Reshaping an antibody against a DUF6883 protein

The target is a bacterial DUF6883 domain-containing protein: MRIRPDATISRDKLVKYLLVSRPWDDKSVFLSRAGYTLANPDDLEHAIRELAASVGASEDARNEYGVFWRVEGELVGPLARLAVELIWMRRQINERFPFVALKPRRVPKKPAKPGDSHVA

The starting antibody Fv, numbered sequentially along each chain: VH: QVQLVQSGAEVKKPGASVKVSCKASGYTFTEYFAVWVRQAPGQGLEWMGDLYPYNGVTFYSENFKGRVTMTRDTSTSTVYMELSSLRSEDTAVYYCARLGNGLEWNLHWGQGTLVTVSS VL: DIQMTQSPSSLSASVGDRVTITCQASQDISDDLSWYQQKPGKAPKLLIYYADYLEDGVPSRFSGSGSGQDYTLTISSLQPEDFATYYCLQLFSIPETFGQGTKLEIK

Backbone model:
């Protein structure tokens, strides 16, 4: 399933959640590595929309108000690419897809090469 | 439970300043934005600005033209709103509120502080 | 700036009536709308957030609905304690803006 093109992103979520330094669950340091700061929230919004348009979503969770959908991929920023999960909610009341959260996604380390343990 | 206890009523003359305090309890003070809203007698609610206690980031309403300053003291879990160059139309009840997180994107309010500006 | 227009500005109703209050935003606000009840001399009290989430402790006769620009607060069976002024608030974008209020009076 793909997130609909008319999915919405709260401006306040960008500037008061993702781009502000927080005591825990702080995304701002992570996002700054790709060049996203309080100075350019439109760039972050654009990157989130581009990723959601380009990758299929999978169901993450449900509650009585809707269904959460996960998009995994890379945000393409001014300075770097970031591996992320984007969480969207298909709202039961209106079938709209507001953006909910962004989570850093860990890329697994490469497995040890065959022969890394041989020292001649 | 979220509790916000504000300082008491104030009477000021035009041209003076007022500083209203708001002491928070029942939640992790630095985790949530504080919001200031005012209500003139018989009128609706007007957003004044936000402050993030963790690092002091603020967003101010243009309607106050730089007359508002918001600060905090993390050691006492207290936020402050100072409004300078007071005018009679600044007579209002001033509320602080806590903005939630995640899907709880909502306000929980303090009891309000009446500020009266009269000559 | 996002304007929030409430309708009606006031209404009279009887205990037991079904009451509907609407709030229209000047642009799509992505369900970032909350409803507050205010009684004379008191601070506003949260009822509904994120368009339809019921705040803990708020009676189930209150409900929210809506999409995009148009949102509704419904009281299914009006009680004596529900006579108050009701405000919507958008938290989609700074500046945060309230509706003008709807005063609900006993008939």
């Amino acid at each position: 399933m793909r997130i609909r093109p008319d999915a919405t992103i709260s401006r306040d979520k960008l500037v008061k959640y993702l781009l502000v330094s927080r005591p825990w669950d702080d995304k701002s340091v992570f996002l700054s590595r790709a060049g996203y700061t309080l100075a350019n929230p439109d760039d972050l919004e654009h990157a989130i929309r581009e990723l959601a348009a380009s990758v299929g979503a999978s169901e993450d969770a449900r509650n009585e108000y809707g269904v959460f959908w996960r998009v995994e991929g890379e945000l393409v920023g001014p300075l770097a690419r970031l591996a992320v999960e984007l969480i969207w909610m298909r709202r039961q009341i209106n079938e709209r897809f507001p953006f909910v959260a962004l989570k850093p996604r860990r890329v697994p380390k490469k497995p040890a090469k065959p022969g890394d343990s041989h020292v001649a | 439970q979220v509790q916000l206890v504000q300082s008491g009523a104030e009477v000021k003359k035009p041209g003076a300043s007022v500083k209203v305090s708001c002491k928070a309890s029942g939640y992790t003070f630095t985790e949530y934005f504080a919001v200031w809203v005012r209500q003139a007698p018989g009128q609706g609610l007007e957003w004044m600005g936000d402050l993030y206690p963790y690092n002091g980031v603020t967003f101010y309403s243009e309607n106050f033209k730089g007359r508002v300053t918001m600060t905090r003291d993390t050691s006492t879990s207290t936020v402050y709103m100072e409004l300078s160059s007071l005018r009679s139309e600044d007579t209002a009840v001033y509320y602080c509120a806590r903005l939630g997180n995640g899907l709880e994107w909502n306000l929980h309010w303090g009891q309000g502080t009446l500020v009266t500006v009269s000559s | 700036d996002i304007q929030m227009t409430q309708s009606p500005s006031s209404l009279s109703a009887s205990v037991g009536d079904r009451v509907t209050i609407t709030c229209q935003a000047s642009q799509d606000i992505s369900d970032d709308l909350s409803w507050y009840q205010q009684k004379p001399g008191k601070a506003p009290k949260l009822l509904i957030y994120y368009a339809d989430y019921l705040e803990d402790g708020v009676p189930s006769r209150f409900s929210g609905s809506g999409s995009g620009q148009d949102y509704t607060l419904t009281i299914s069976s009006l009680q004596p304690e529900d006579f108050a002024t009701y405000y919507c608030l958008q938290l989609f974008s700074i500046p945060e803006t309230f509706g003008q209020g709807t005063k609900l009076e006993i008939k």

Every structure and every effect on binding described here is computed, not measured.

What happens with heavy Asn55 to Asp, in CDR-H2?

Prediction: The variant is expected to bind far more weakly than the starting design, which remains the incumbent, or best design so far. Asn only grazes target Val20 and Ser21, and Asp grazes Ser21 alone. Elsewhere, light Ser93 loses its contact with target Arg11. These small changes do not explain so large a drop.

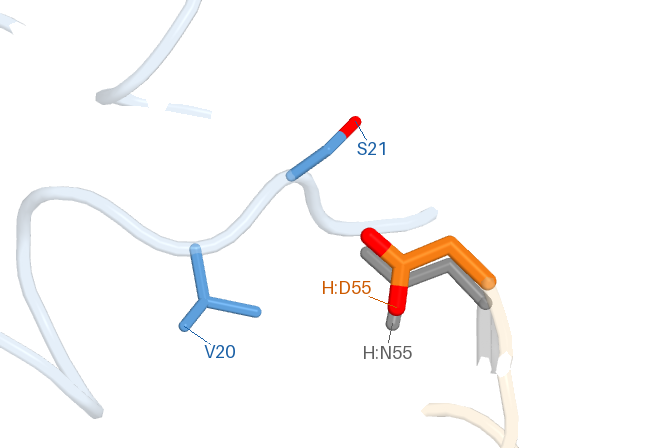
Heavy Asn55 to Asp beside target Val20 and Ser21, with the old side chain gray, the new one orange and target residues blue. Each close-up shows one of several predicted models, with close polar atoms joined by dashes; some don't hold up in repeat predictions, and the text doesn't count them.

How does light Tyr53 to Leu, in CDR-L2, fare?

Prediction: It scores far below the incumbent. Tyr hydrogen-bonds to target Asn63 and rests against target Tyr65. Leu has neither the hydroxyl nor the ring, which may explain the loss, but the variant cannot be placed reliably on the target.

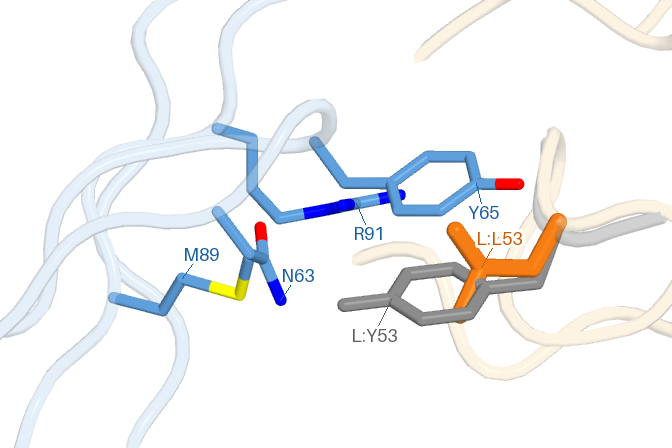
Light Tyr53 to Leu, laid onto the earlier design's pose, with target Asn63, Tyr65, Met89 and Arg91.

What about removing the neighboring charge, with light Asp52 to Asn?

Prediction: Computed affinity is about the same, and the incumbent stays. The salt bridge to target Arg91 becomes a hydrogen bond, while packing against target Tyr65 and Ile93 persists. A neutral partner of the same size appears to suffice here.

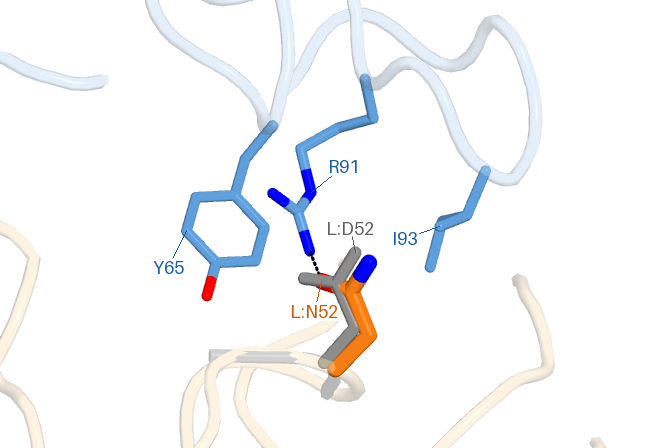
Light Asp52 to Asn among target Tyr65, Arg91 and Ile93.

What does a larger ring do, with light Tyr53 to Trp?

Prediction: Modelled affinity is far lower. No dependable binding arrangement emerges. Trp is aromatic, but its bulk and differently placed hydrogen-bond donor may not suit the spot Tyr occupies beside target Asn63 and Tyr65.

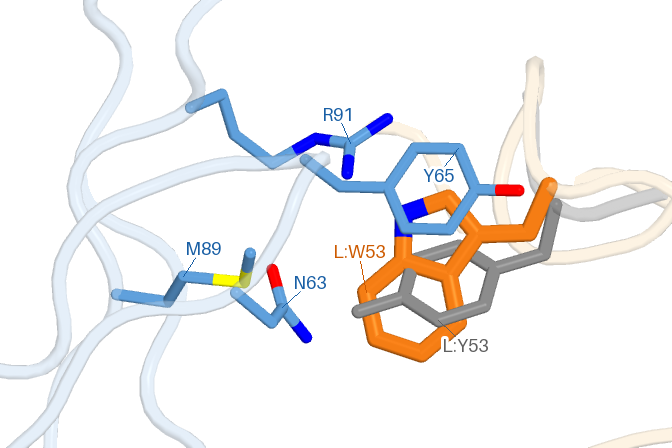
Light Tyr53 to Trp, with target Asn63, Tyr65, Met89 and Arg91.

What follows from heavy Tyr54 to Arg, in CDR-H2?

Prediction: The replacement is expected to reduce affinity. Like Tyr, Arg lies against target Ser21, Arg22 and Pro23, and it adds a hydrogen bond to Ser21. Heavy Glu31 and Tyr52 also gain contacts along this loop, so the contacts alone do not account for the loss. A flexible, positive side chain beside target Arg22 may cost more than the additions repay.

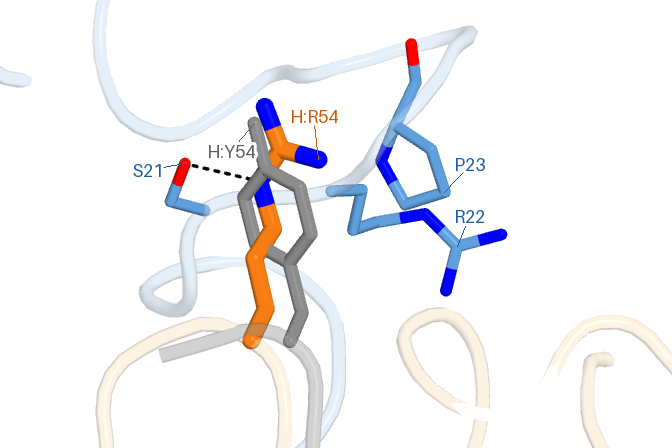
Heavy Tyr54 to Arg along target Ser21, Arg22 and Pro23.

And light Tyr53 to Phe, which removes only the hydroxyl?

Prediction: The calculation strongly disfavors it. The antibody's placement is uncertain, so no new contacts can be read. Since Phe keeps the ring that could meet target Tyr65, the hydroxyl and its bond to target Asn63 are the likely missing piece.

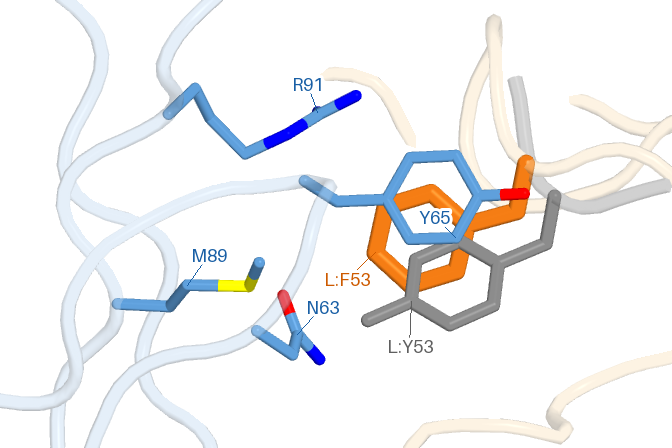
Light Tyr53 to Phe, with target Asn63, Tyr65, Met89 and Arg91.

What does the same replacement do elsewhere in CDR-L2, as light Tyr50 to Phe?

Prediction: It scores about level with the incumbent and is not kept. Phe retains the backbone hydrogen bond with target Arg91 and the packing against target Arg91 and Pro98. Some contacts shift elsewhere, and heavy Glu31 loses its hydrogen bond to target Trp24. Unlike the hydroxyl at light 53, this one seems dispensable.

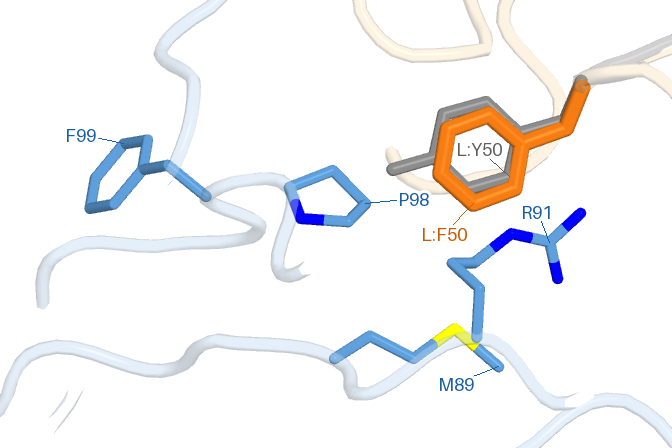
Light Tyr50 to Phe near target Met89, Arg91, Pro98 and Phe99.

What if heavy Tyr54 to Gly, light Asp52 to Asn and light Phe92 to Ala come together?

Prediction: This variant is predicted to bind more weakly. Gly gives up the ring's packing along target Ser21, Arg22 and Pro23 and merely brushes Pro23. In CDR-L3, Ala keeps the backbone hydrogen bonds to target Ser10, Arg11 and Asp12 but loses the packing against Ile9 and Ser10. Asn again trades the salt bridge to target Arg91 for a hydrogen bond. Because that made little difference alone, the two lost rings are the likelier cause, though their shares cannot be separated.

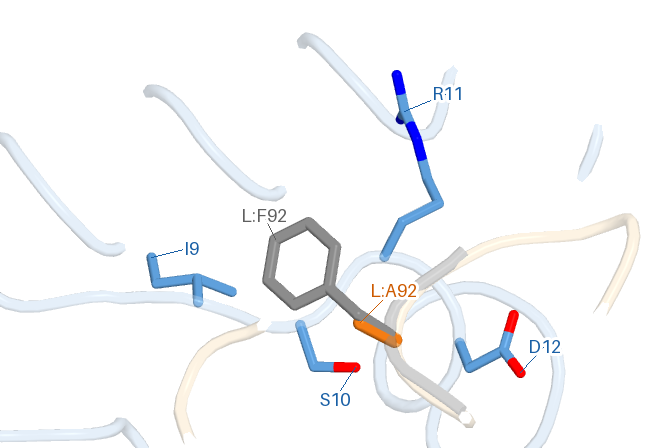
Light Phe92 to Ala beside target Ile9, Ser10, Arg11 and Asp12.

How about heavy Tyr54 to Gly with light Tyr53 to Gln and light Ile94 to Val?

Prediction: Computed affinity is far lower, and the modelled complex is too uncertain to interpret. In the incumbent, heavy Tyr54 covers target Ser21 through Pro23, light Tyr53 meets target Asn63 and Tyr65, and light Ile94, in CDR-L3, has a backbone hydrogen bond with target Asp12 and leans on Lys16. The earlier variants suggest that losing light Tyr53 could be enough, but this one does not isolate it.

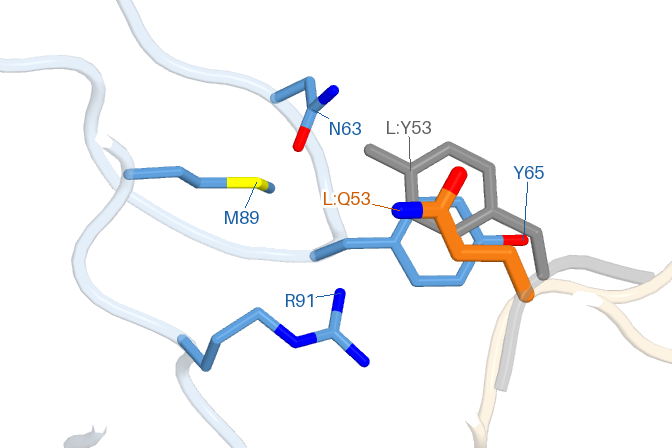
Light Tyr53 to Gln, with target Asn63, Tyr65, Met89 and Arg91.

What comes of combining heavy Asn101 to Gln, light Ala51 to Phe and light Ile94 to Gln?

Prediction: The combination scores far below the incumbent and yields no trustworthy placement. In the incumbent, heavy Asn101, in CDR-H3, only skims target Arg22, and light Ala51, in CDR-L2, only skims target Arg91 and Ile93. Phe might crowd that spot, and a polar Gln at light 94 might sit less well than Ile against the hydrocarbon stem of target Lys16. No single replacement can be blamed.

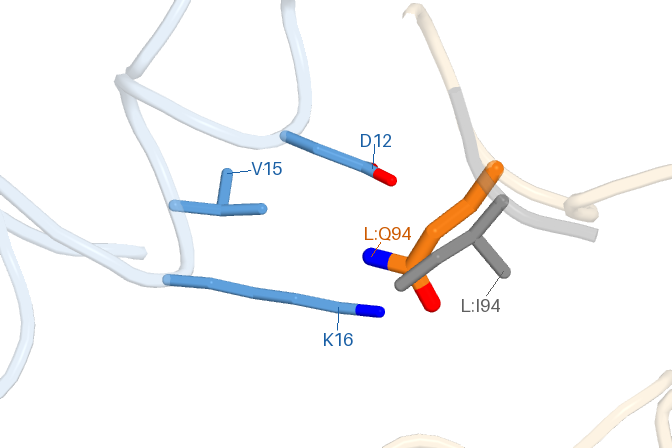
Light Ile94 to Gln near target Asp12, Val15 and Lys16.

What about heavy Glu31 to Met, heavy Asn55 to Asp and light Asp31 to Pro together?

Prediction: The variant is predicted to bind more tightly and becomes the incumbent, carrying all three replacements forward. In CDR-H1, Met gives up Glu's hydrogen bond to target Trp24 but extends the packing from Trp24 alone to Arg22 and Pro23 as well, a surface with plenty of carbon for a nonpolar side chain. In CDR-L1, Pro exchanges a salt bridge to target Arg91 and a hydrogen bond to Asn94 for contact with target Pro98. Heavy Asp55 hardly reaches target Ser21.

Elsewhere, heavy Tyr52 gains a hydrogen bond to the backbone of target Ser21, while a few contacts lapse, including that of heavy Leu103 with target Val100. The new nonpolar packing may drive the gain, but this variant cannot divide the credit. Heavy Asn55 to Asp was strongly disfavored alone, so its cost is either outweighed or altered in this setting.

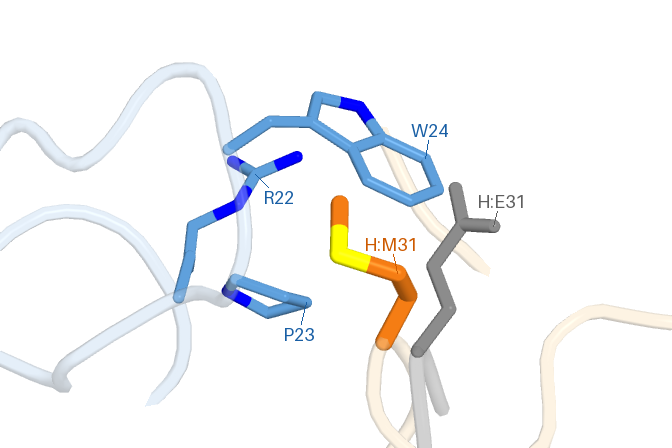
Heavy Glu31 to Met against target Arg22, Pro23 and Trp24.

What is the effect of light Ser30 to Gly, in CDR-L1?

Prediction: The calculation favors it, and it joins the incumbent. Ser has a backbone hydrogen bond with target Thr8, whereas Gly scarcely meets that residue. The gains lie elsewhere: heavy Leu103 recovers its contact with target Val100, and light Tyr50 packs against target Arg91. Gly may let the loop settle more easily next to the new light Pro31.

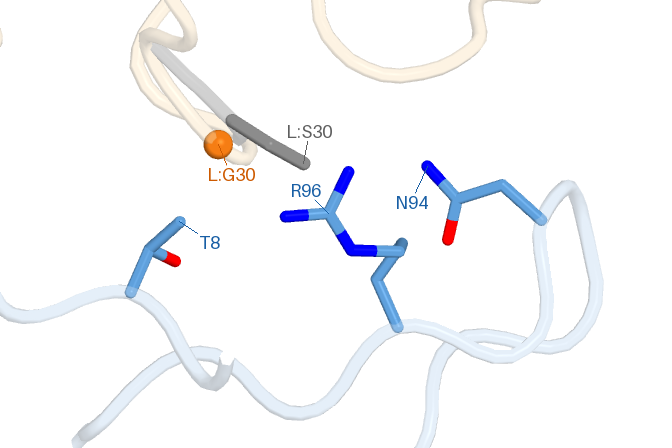
Light Ser30 to Gly near target Thr8, Asn94 and Arg96.

How does heavy Tyr52 to Asn, in CDR-H2, compare?

Prediction: Modelled affinity is higher, and this replacement is carried forward too. Asn keeps the hydrogen bond to the backbone of target Ser21 while shedding the ring's contacts with Val20 and Ser21. Heavy Asp55 now rests against Ser21, although heavy Trp105 loses contact with target Lys13. A compact polar side chain may make the same bond while letting CDR-H2 fit the target loop more closely.

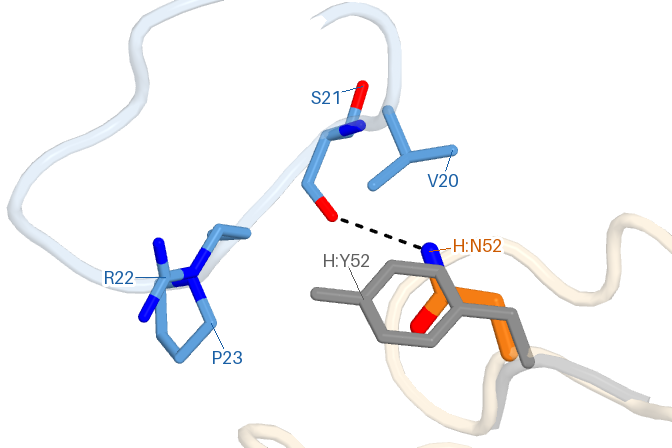
Heavy Tyr52 to Asn beside target Val20, Ser21, Arg22 and Pro23.

What happens with heavy Tyr54 to Gln, light Tyr50 to Gln and light Asp52 to Gln at once?

Prediction: Together they are expected to reduce affinity sharply. Heavy Gln54 still lies along target Ser21, Arg22 and Pro23. Light Gln50 keeps the backbone hydrogen bond with target Arg91 but no longer packs against it, and light Gln52 keeps target Tyr65 and Ile93 but loses the salt bridge to Arg91. The antibody shifts, so that heavy Leu103 leaves target Phe68 and Val100 and light Tyr53 loses its bond to target Asn63. A looser hold around Arg91 is a plausible cause, though the three effects are entangled.

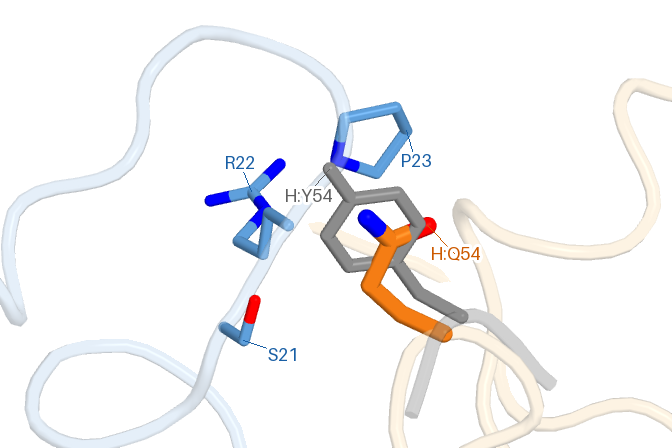
Heavy Tyr54 to Gln along target Ser21, Arg22 and Pro23.

What does heavy Leu99 to Trp do in CDR-H3?

Prediction: Expected affinity is essentially unchanged, and the incumbent keeps Leu. Where Leu only brushes target Lys16, Trp packs against both Asp12 and Lys16, and heavy Trp105 regains target Lys13. The contacts do not show why this extra packing on the helix brings no benefit.

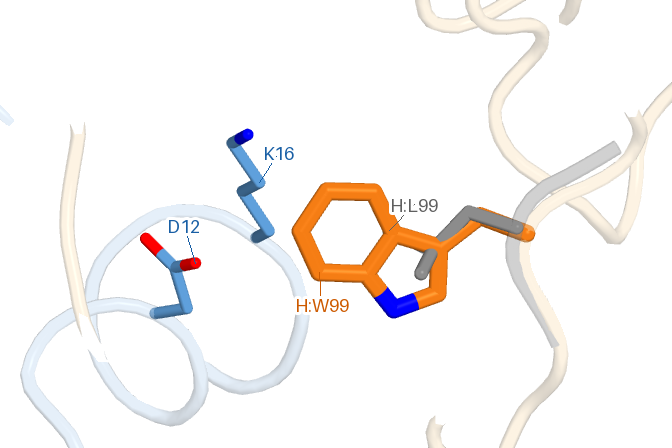
Heavy Leu99 to Trp near target Asp12 and Lys16.

What if heavy Met31 to Glu restores the starting residue?

Prediction: The variant is predicted to bind more weakly, so Met stays. Glu forms a salt bridge with target Arg22 and still touches Trp24, but the packing against Arg22 and Pro23 is gone. This variant isolates the position and supports a contribution from Met itself. Broad nonpolar contact seems to be worth more here than a charge pair, perhaps because charged groups must shed water to meet.

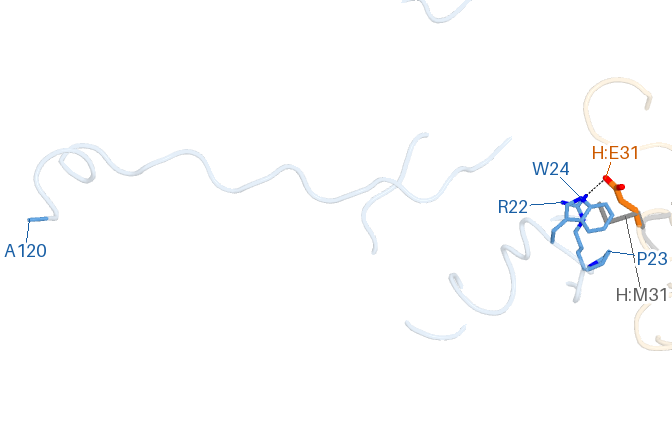
Heavy Met31 to Glu, with target Arg22, Pro23, Trp24 and Ala120.

How does light Ser93 to Tyr, in CDR-L3, fare?

Prediction: It scores below the incumbent. Ser sits against target Arg11, whereas the much larger Tyr makes only glancing contact with Arg11 and Asp12. New contacts elsewhere, such as light Phe92 with target Thr8, do not make up the difference. A small residue may fit best between light 92 and 94, which both make backbone hydrogen bonds with the target.

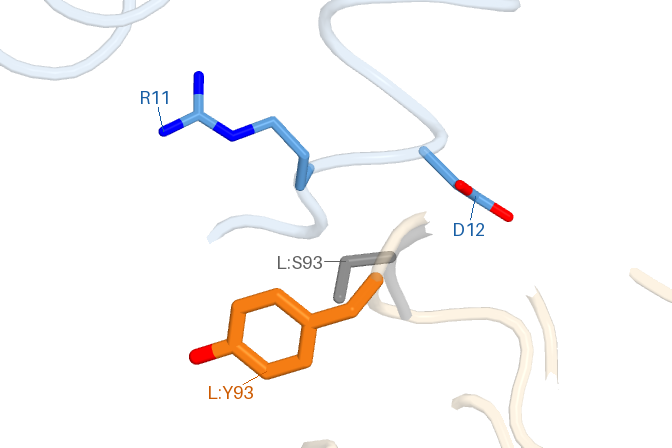
Light Ser93 to Tyr beside target Arg11 and Asp12.

The best design overall carries heavy Glu31 to Met, Tyr52 to Asn and Asn55 to Asp, with light Ser30 to Gly and Asp31 to Pro. It is predicted to bind far more tightly than the starting antibody, and its interface is modelled with confidence.

Its sequence is: VH: QVQLVQSGAEVKKPGASVKVSCKASGYTFTMYFAVWVRQAPGQGLEWMGDLNPYDGVTFYSENFKGRVTMTRDTSTSTVYMELSSLRSEDTAVYYCARLGNGLEWNLHWGQGTLVTVSS VL: DIQMTQSPSSLSASVGDRVTITCQASQDIGPDLSWYQQKPGKAPKLLIYYADYLEDGVPSRFSGSGSGQDYTLTISSLQPEDFATYYCLQLFSIPETFGQGTKLEIK

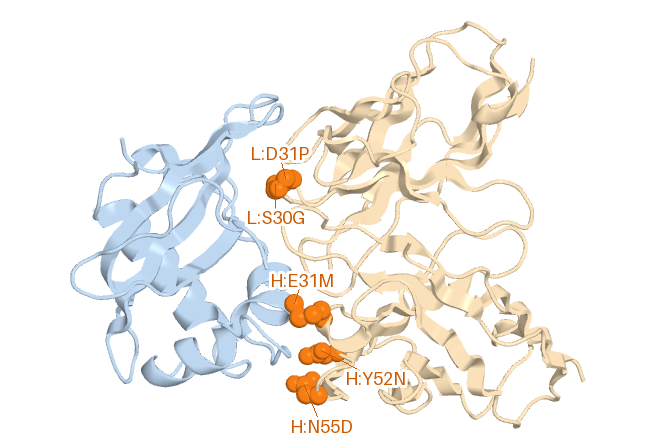
The whole final complex, with the target pale blue, the antibody pale orange and the side chains that differ from the start as orange spheres.

What, then, does this target want from a binder? Along the target loop from Ser21 to Trp24, the predictions favor a flexible nonpolar Met at heavy 31, a compact hydrogen-bonding Asn at heavy 52 and the Tyr ring at heavy 54. Beside target Asn63 and Tyr65, they strongly favor Tyr at light 53, hydroxyl included. Around target Arg91, they accept Tyr or Phe at light 50 and Asp or Asn at light 52. They also prefer small residues at two places, Gly at light 30 and Ser at light 93. Light Pro31 and heavy Asp55 belong to the best design, but neither is shown to help by itself.

The rest of the modelled interface rests on light Phe92 and Ile94 along target Ile9 to Asp12, heavy Leu103 on target Phe68 and Val100, and heavy Phe33 and Phe59 around target Lys16. Acidic heavy Asp50 and light Glu96 pair with that lysine, and light Asp28 pairs with target Arg96. None of these is varied alone, so their importance is inferred from their contacts.

The predictions argue against replacing light Tyr53, putting Arg at heavy 54, Glu at heavy 31 or Tyr at light 93, and removing several contacting rings at once. They also give no automatic reward for an added contact or salt bridge, so each side chain is best judged by how well its size and chemistry suit its own patch of the target.